User: The target is a GrpB family protein from Lecanorineae, and the binder is a nanobody. How does the starting design sit on it?

Target: MEIWIYEYQASWPSDFEAIKSELAFDLALGQATYLTIEHVGSTAVPGLIGKNVIDILIVIPSADFHAGVLTRFKEALMCGEKQGGYYYLGNGGVQGRWSFKLHPCEPGLARVERHVYVAAEGSMPHRNYLALRDTLRVEPGLRDEYGAVKLEASVGEYDNVMQYATKKNGIVRKILRKAGWSEEEVDEKEAQAVKDWPRGLEI

Starting design: QVQLVETGGGLVQPGGSLRLSCTASGFTFSSYAMTWYRQAPGKQRELVAVINYDGSRTNYTDSVRGRFTISRDNTKNMVYLQMNSLKPEDTAVYYCNVNKAGSWGQGTQVTVSS

Modelled complex:
């Protein structure tokens, strides 16, 4: 099994800025409005190992998180079946999130891999992404601990997805508690992930 | 707080030209795409032009393509709309926007009439 974990790449901030500018143009052209476009995930944390995938969170007003606005985002981001645009993946296993991935490019057209998420302001995904990013940016010990769990997962050290999830939840709990989340808030976040799990997990 | 102030509108004869300006504040202007919209009496506000953060990409609605040019100056936090070969159907209130929720300026009136 190949290992796809990278040491932090100095290019990741500029990769994000380039993708953000592409998104901002396409959203404006498609008349889709948003509050912010955030660099999130491992590539947003200097010194953290991770997949070479730029994770992006588009934050929208909570009143806009419904099917009508989702259609507008689809129209703005999905450029057609043959183009290097996005396709919609539902929530991708996380409640309160719209997930978009880049269509496979035509041969000869290389684009930085990215995952684009949309979430309501103040929702669990929004708060979770920012709390993780912002805490890990200033907590090298937690950053390195999180990196170790990811590395262990990448080399196939876990017997099943539940064993990996338990280890990951342990470090994520530490990070969120450091960010000021209550035990109840962390419990709620963990419970939401489990709700989406049974359908996609047959290990 | 996002603030958008449009200027440069006026009365002009068909075939004439106008240059609209928009001063933007309350956000990191150089990081965002900017738009021009227009709204004619009794009609919905419609997209006119889009420009990306550094000005390297633009797009236009079909009815203005080739006649209108959007541009920006990131050192002054301004976006512009050069309108040439104006037609009576271009009569509208013109607005700039950043496509961030909840933010519109007063607009500037453009009237194309003999």

Advisor: The prediction cannot place it with any certainty. All structures and binding effects here are a model's plausible estimates, and none is measured. Numbering runs sequentially along each chain, without an antibody scheme. Each variant carries one substitution and is compared with the parent, meaning the best design so far.

User: True or false: changing the nanobody's Tyr53 to Arg, in CDR2, makes it a weaker binder.

Advisor: True, it is predicted to become weaker. An aromatic ring gives way to a flexible, positively charged chain, but neither design has a reliable placement, so contacts cannot explain the result. Tyr53 stays.

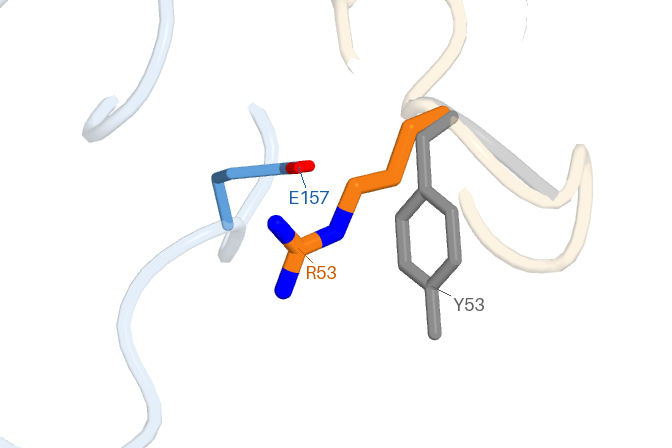
Tyr53 to Arg near target Glu157, with the old binder laid onto the new pose, the old side chain gray, the new one orange and the target residue blue. The close-ups each come from a single predicted structure, whose polar contacts are dashed; some don't hold up in repeat predictions, and the text doesn't count them.

User: Asn59 to His, also in CDR2, would impair recognition of the target. True?

Advisor: Not true; predicted recognition improves greatly, and this variant becomes the parent. The nanobody now takes a definite position, with His59 against Leu29 on a target helix. The broader histidine ring probably covers that hydrophobic side chain better than a small amide can.

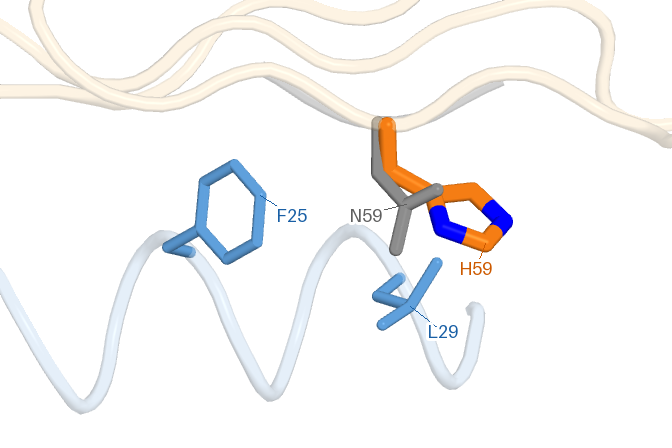
Asn59 to His, with target Phe25 and Leu29.

User: Would the Tyr53 to Leu variant be preferred over this parent for engaging the target?

Advisor: Yes, it is expected to bind better, and Leu53 is carried forward. Tyrosine rests on target Ser21, while leucine reaches both Ser21 and Ala24, suggesting that a compact nonpolar group suits these small helix residues. Elsewhere, binder Tyr32 and Asn99 gain hydrogen bonds to the target backbone at Leu35 and Leu27 respectively, and His59 meets target Phe25. In exchange, binder Tyr32, Ala33 and Leu47 lose their respective contacts with target Lys20, Phe25 and Leu29.

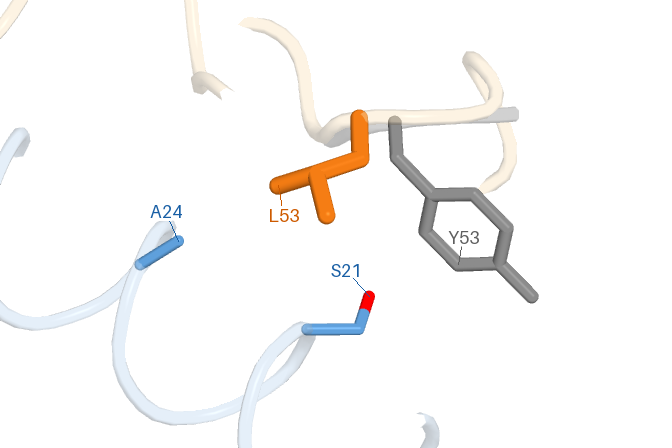
Tyr53 to Leu, with target Ser21 and Ala24.

User: True or false: Tyr32 to Phe, in CDR1, weakens binding.

Advisor: False; modelled binding barely shifts, so the parent keeps tyrosine. Both rings lie against target Tyr34, but removing the hydroxyl removes the hydrogen bond to the backbone of target Leu35. A backbone hydrogen bond with Tyr34 also passes from binder Ala101 to Asn99. The ring seems to matter more than its hydroxyl.

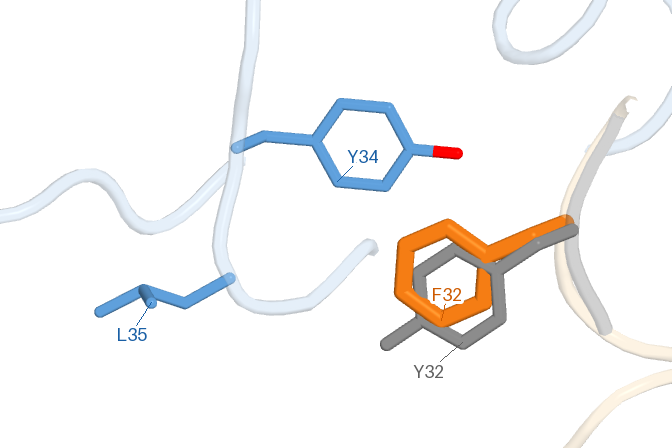
Tyr32 to Phe, with target Tyr34 and Leu35.

User: Asn52 to Asp, in CDR2, would impair recognition. True?

Advisor: True, recognition is predicted to suffer, and Asn52 stays. Asparagine hydrogen-bonds to target Ser21 and leans on Phe25. Aspartate keeps only the Phe25 contact, and binder His59 loses its own contact with that ring. Aspartate's side chain cannot donate a hydrogen bond, and its charge may be unwelcome on a helix carrying Glu22 and Asp26.

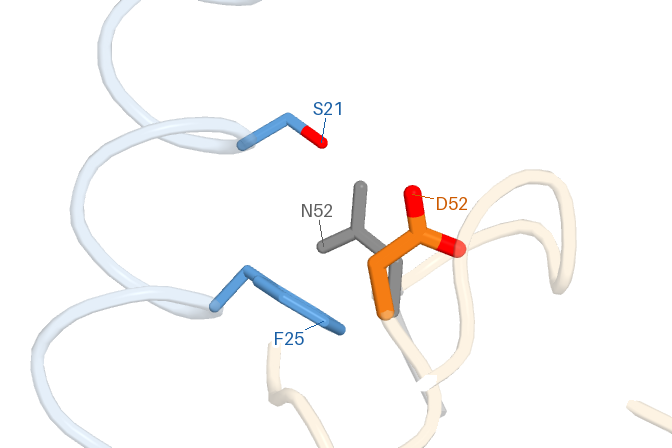
Asn52 to Asp, with target Ser21 and Phe25.

User: Would Arg57 to Pro, in the same loop, be preferred over the parent?

Advisor: No, the parent is predicted to bind far better. Its Arg57 lies along target Phe25 and forms a salt bridge with Asp26, whereas the variant has no dependable placement. Proline lacks both the reach and the charge, and it may also distort the binder's backbone.

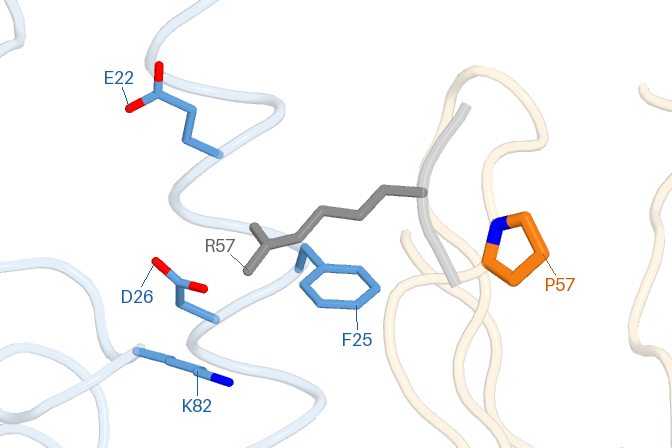
Arg57 to Pro, laid onto the parent's pose, with target Glu22, Phe25, Asp26 and Lys82.

User: True or false: Arg57 to Asn makes a weaker binder.

Advisor: True, computed binding is much weaker, and the nanobody's position again becomes uncertain. Asparagine does not constrain the backbone as proline does, so the likelier shared problem is losing a long, positive side chain beside target Phe25 and Asp26. Arg57 stays.

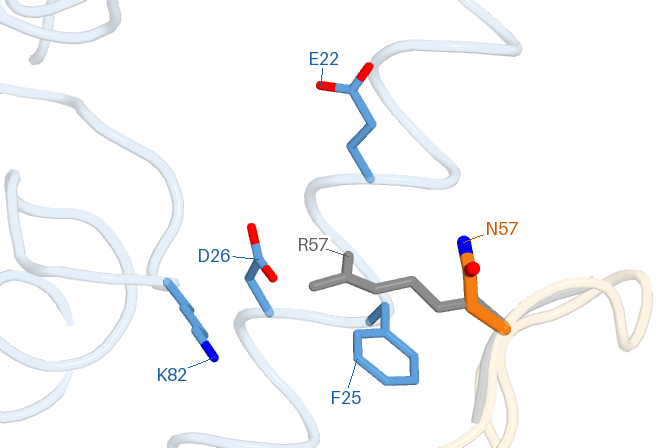
Arg57 to Asn, laid onto the parent's pose, with target Glu22, Phe25, Asp26 and Lys82.

User: Asn99 to Arg, in CDR3, would impair recognition. True?

Advisor: True, predicted recognition is severely impaired, so Asn99 remains. It hydrogen-bonds to the target backbone at Leu27 and Ala32 and nestles against Ala28, Thr33 and Tyr34, where the helix runs into a loop. With arginine, no trustworthy pose emerges. The longer chain probably cannot fit where the short amide does.

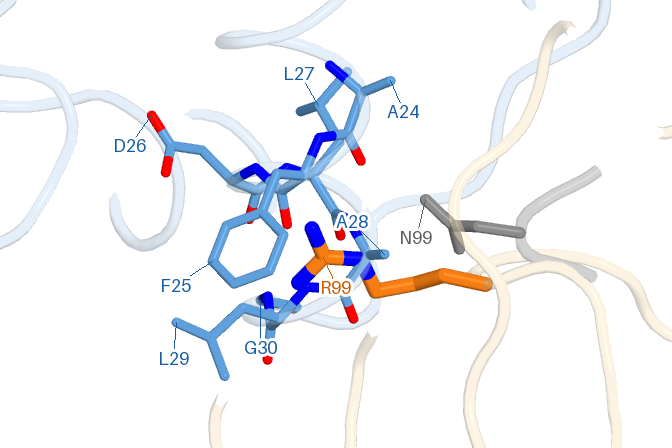
Asn99 to Arg, laid onto the parent's pose, with target residues Ala24 through Gly30.

User: Would Lys100 to Tyr, next along CDR3, be preferred for engaging the target?

Advisor: Yes, it binds better in the model and becomes the parent. Lys100 hydrogen-bonds to the backbone of Leu35, on a target strand, while tyrosine packs against that residue instead. Covering a leucine with a ring may be worth more than the polar contact. The backbone bond with target Tyr34 moves from binder Ala101 to Asn99, which loses touch with target Thr33.

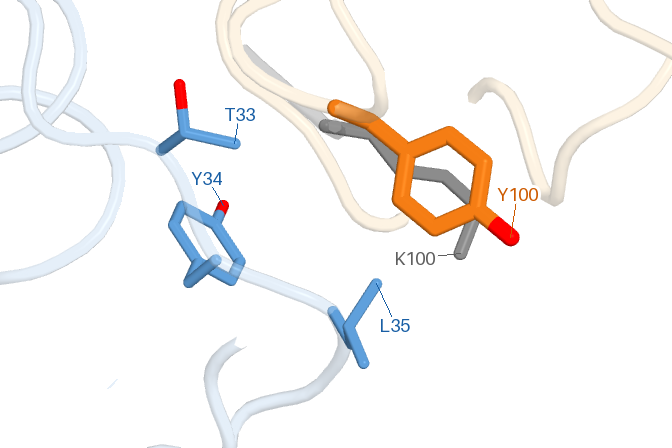
Lys100 to Tyr, with target Thr33, Tyr34 and Leu35.

User: True or false: Asn52 to Ile weakens binding.

Advisor: True, predicted binding falls sharply, and Asn52 is kept. Isoleucine touches both target Ser21 and Phe25, but its nonpolar side chain cannot hydrogen-bond to the serine. Aspartate loses that bond too, which points to its importance, although isoleucine's branched shape may add to the cost.

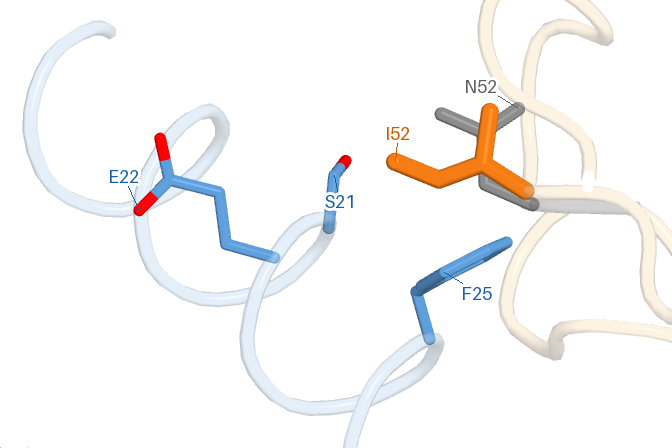
Asn52 to Ile, with target Ser21, Glu22 and Phe25.

User: Tyr32 to Trp would impair recognition. True?

Advisor: True, recognition is expected to be far poorer, and the parent stands. Tryptophan still meets target Tyr34 and replaces the hydrogen bond to the Leu35 backbone with packing. Phenylalanine gives up that bond without apparent harm, so the bulkier ring is the more plausible cause.

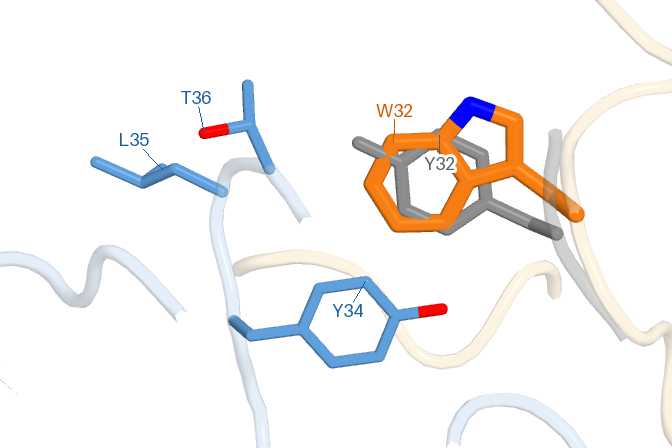
Tyr32 to Trp, with target Tyr34, Leu35 and Thr36.

User: Would Ser31 to Trp, in CDR1, be preferred over the parent?

Advisor: No; neither is predicted to bind better, so serine stays. Both residues only graze target Lys20, Ala24 and Tyr34. There appears to be room for a large ring here, but little for it to grip.

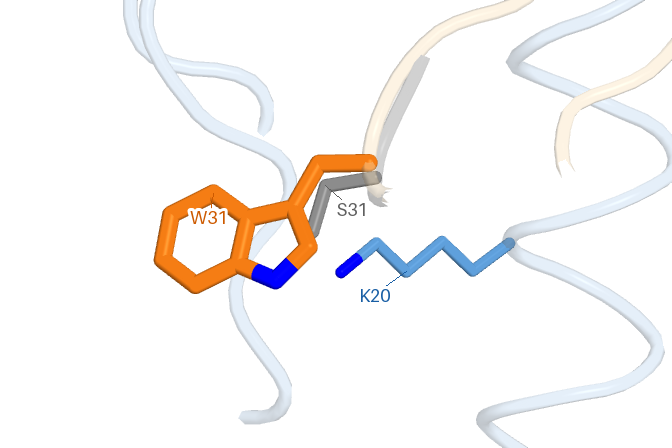
Ser31 to Trp, with target Lys20.

User: True or false: Tyr32 to Phe, now in the parent carrying Tyr100, makes a weaker binder.

Advisor: False, it is predicted to become stronger, and Phe32 is carried forward. As before, the ring stays on target Tyr34 and the bond to the Leu35 backbone goes. This time the backbone of binder Ser31 gains a hydrogen bond to Tyr34, framework Tyr37 gains one to target Gln31, and Leu53 reaches target Lys20. The two parents differ only at position 100, so Tyr100 may let the interface settle differently once the hydroxyl at 32 is gone.

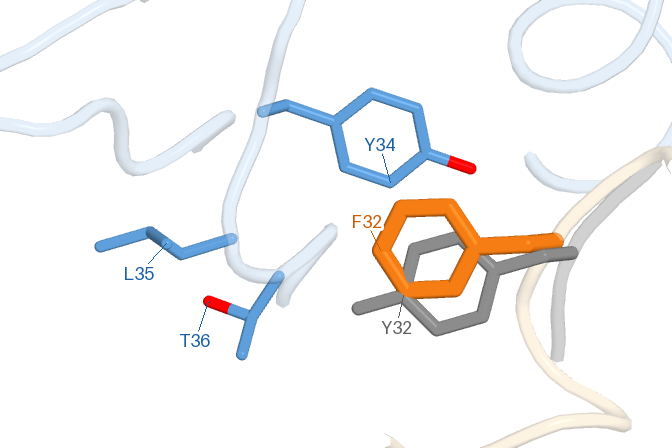
Tyr32 to Phe, with target Tyr34, Leu35 and Thr36.

User: Asp54 to Gly, in CDR2, would impair recognition. True?

Advisor: Not true; computed recognition holds steady, and the parent is unchanged. Aspartate merely brushes target Ser21, and glycine makes no lasting contact, so this side chain probably contributes little.

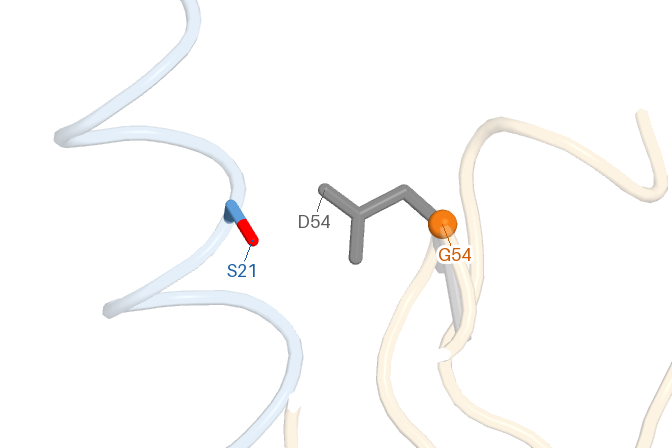
Asp54 to Gly, with target Ser21.

User: Would Arg57 to Lys be preferred for engaging the target?

Advisor: No; the two are expected to bind about equally, and arginine stays. Lysine keeps the packing against target Phe25 but lacks the salt bridge to Asp26. Set beside proline and asparagine, this suggests that a long chain, perhaps helped by its positive charge, matters more than that particular bridge.

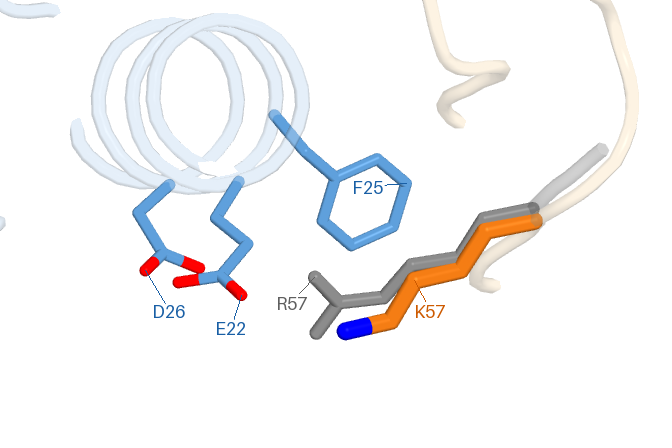
Arg57 to Lys, with target Glu22, Phe25 and Asp26.

User: Which design comes out best overall?

Advisor: The one combining Tyr32 to Phe, Tyr53 to Leu, Asn59 to His and Lys100 to Tyr. It is predicted to bind far better than the starting design, with a confidently modelled interface.

Final design: QVQLVETGGGLVQPGGSLRLSCTASGFTFSSFAMTWYRQAPGKQRELVAVINLDGSRTHYTDSVRGRFTISRDNTKNMVYLQMNSLKPEDTAVYYCNVNYAGSWGQGTQVTVSS

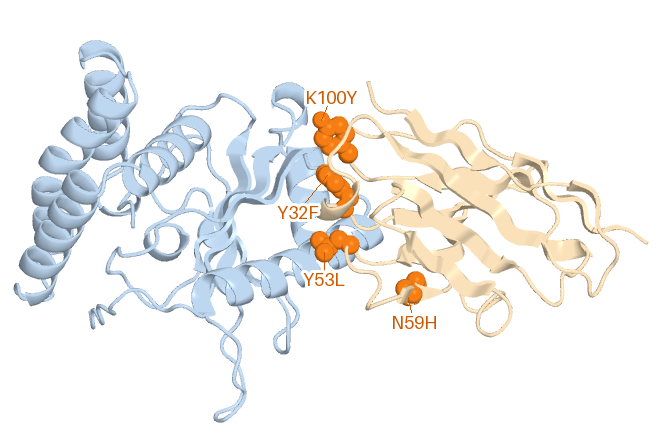
The whole final complex, with the target pale blue, the binder pale orange and the side chains that differ from the start as orange spheres.

User: What does this target want from a binder?

Advisor: The predictions favor covering its helix from Lys20 to Leu29 and the following stretch through Leu35. On the helix, binder Val50 and the His59 ring cover target Phe25 and Leu29, and His59 brings the largest predicted gain. The model also favors a compact nonpolar leucine at 53, an amide at 52 that bonds to target Ser21, and a long, positive arginine or lysine at 57.

Further along, it favors the short Asn99 for bonding to the target backbone, Tyr100 against target Leu35, and a single aromatic ring at 32 against target Tyr34, with phenylalanine preferred once Tyr100 is present. Binder Ser31 adds hydrogen bonds to target Lys20 and Tyr34, and Tyr37 to target Gln31. Tryptophan at 31 and glycine at 54 make little difference where tried.

The predictions argue against aspartate or isoleucine at 52, proline or asparagine at 57, arginine at 99 and tryptophan at 32. They also disfavor arginine at 53, though that comparison rests on designs without a reliable pose.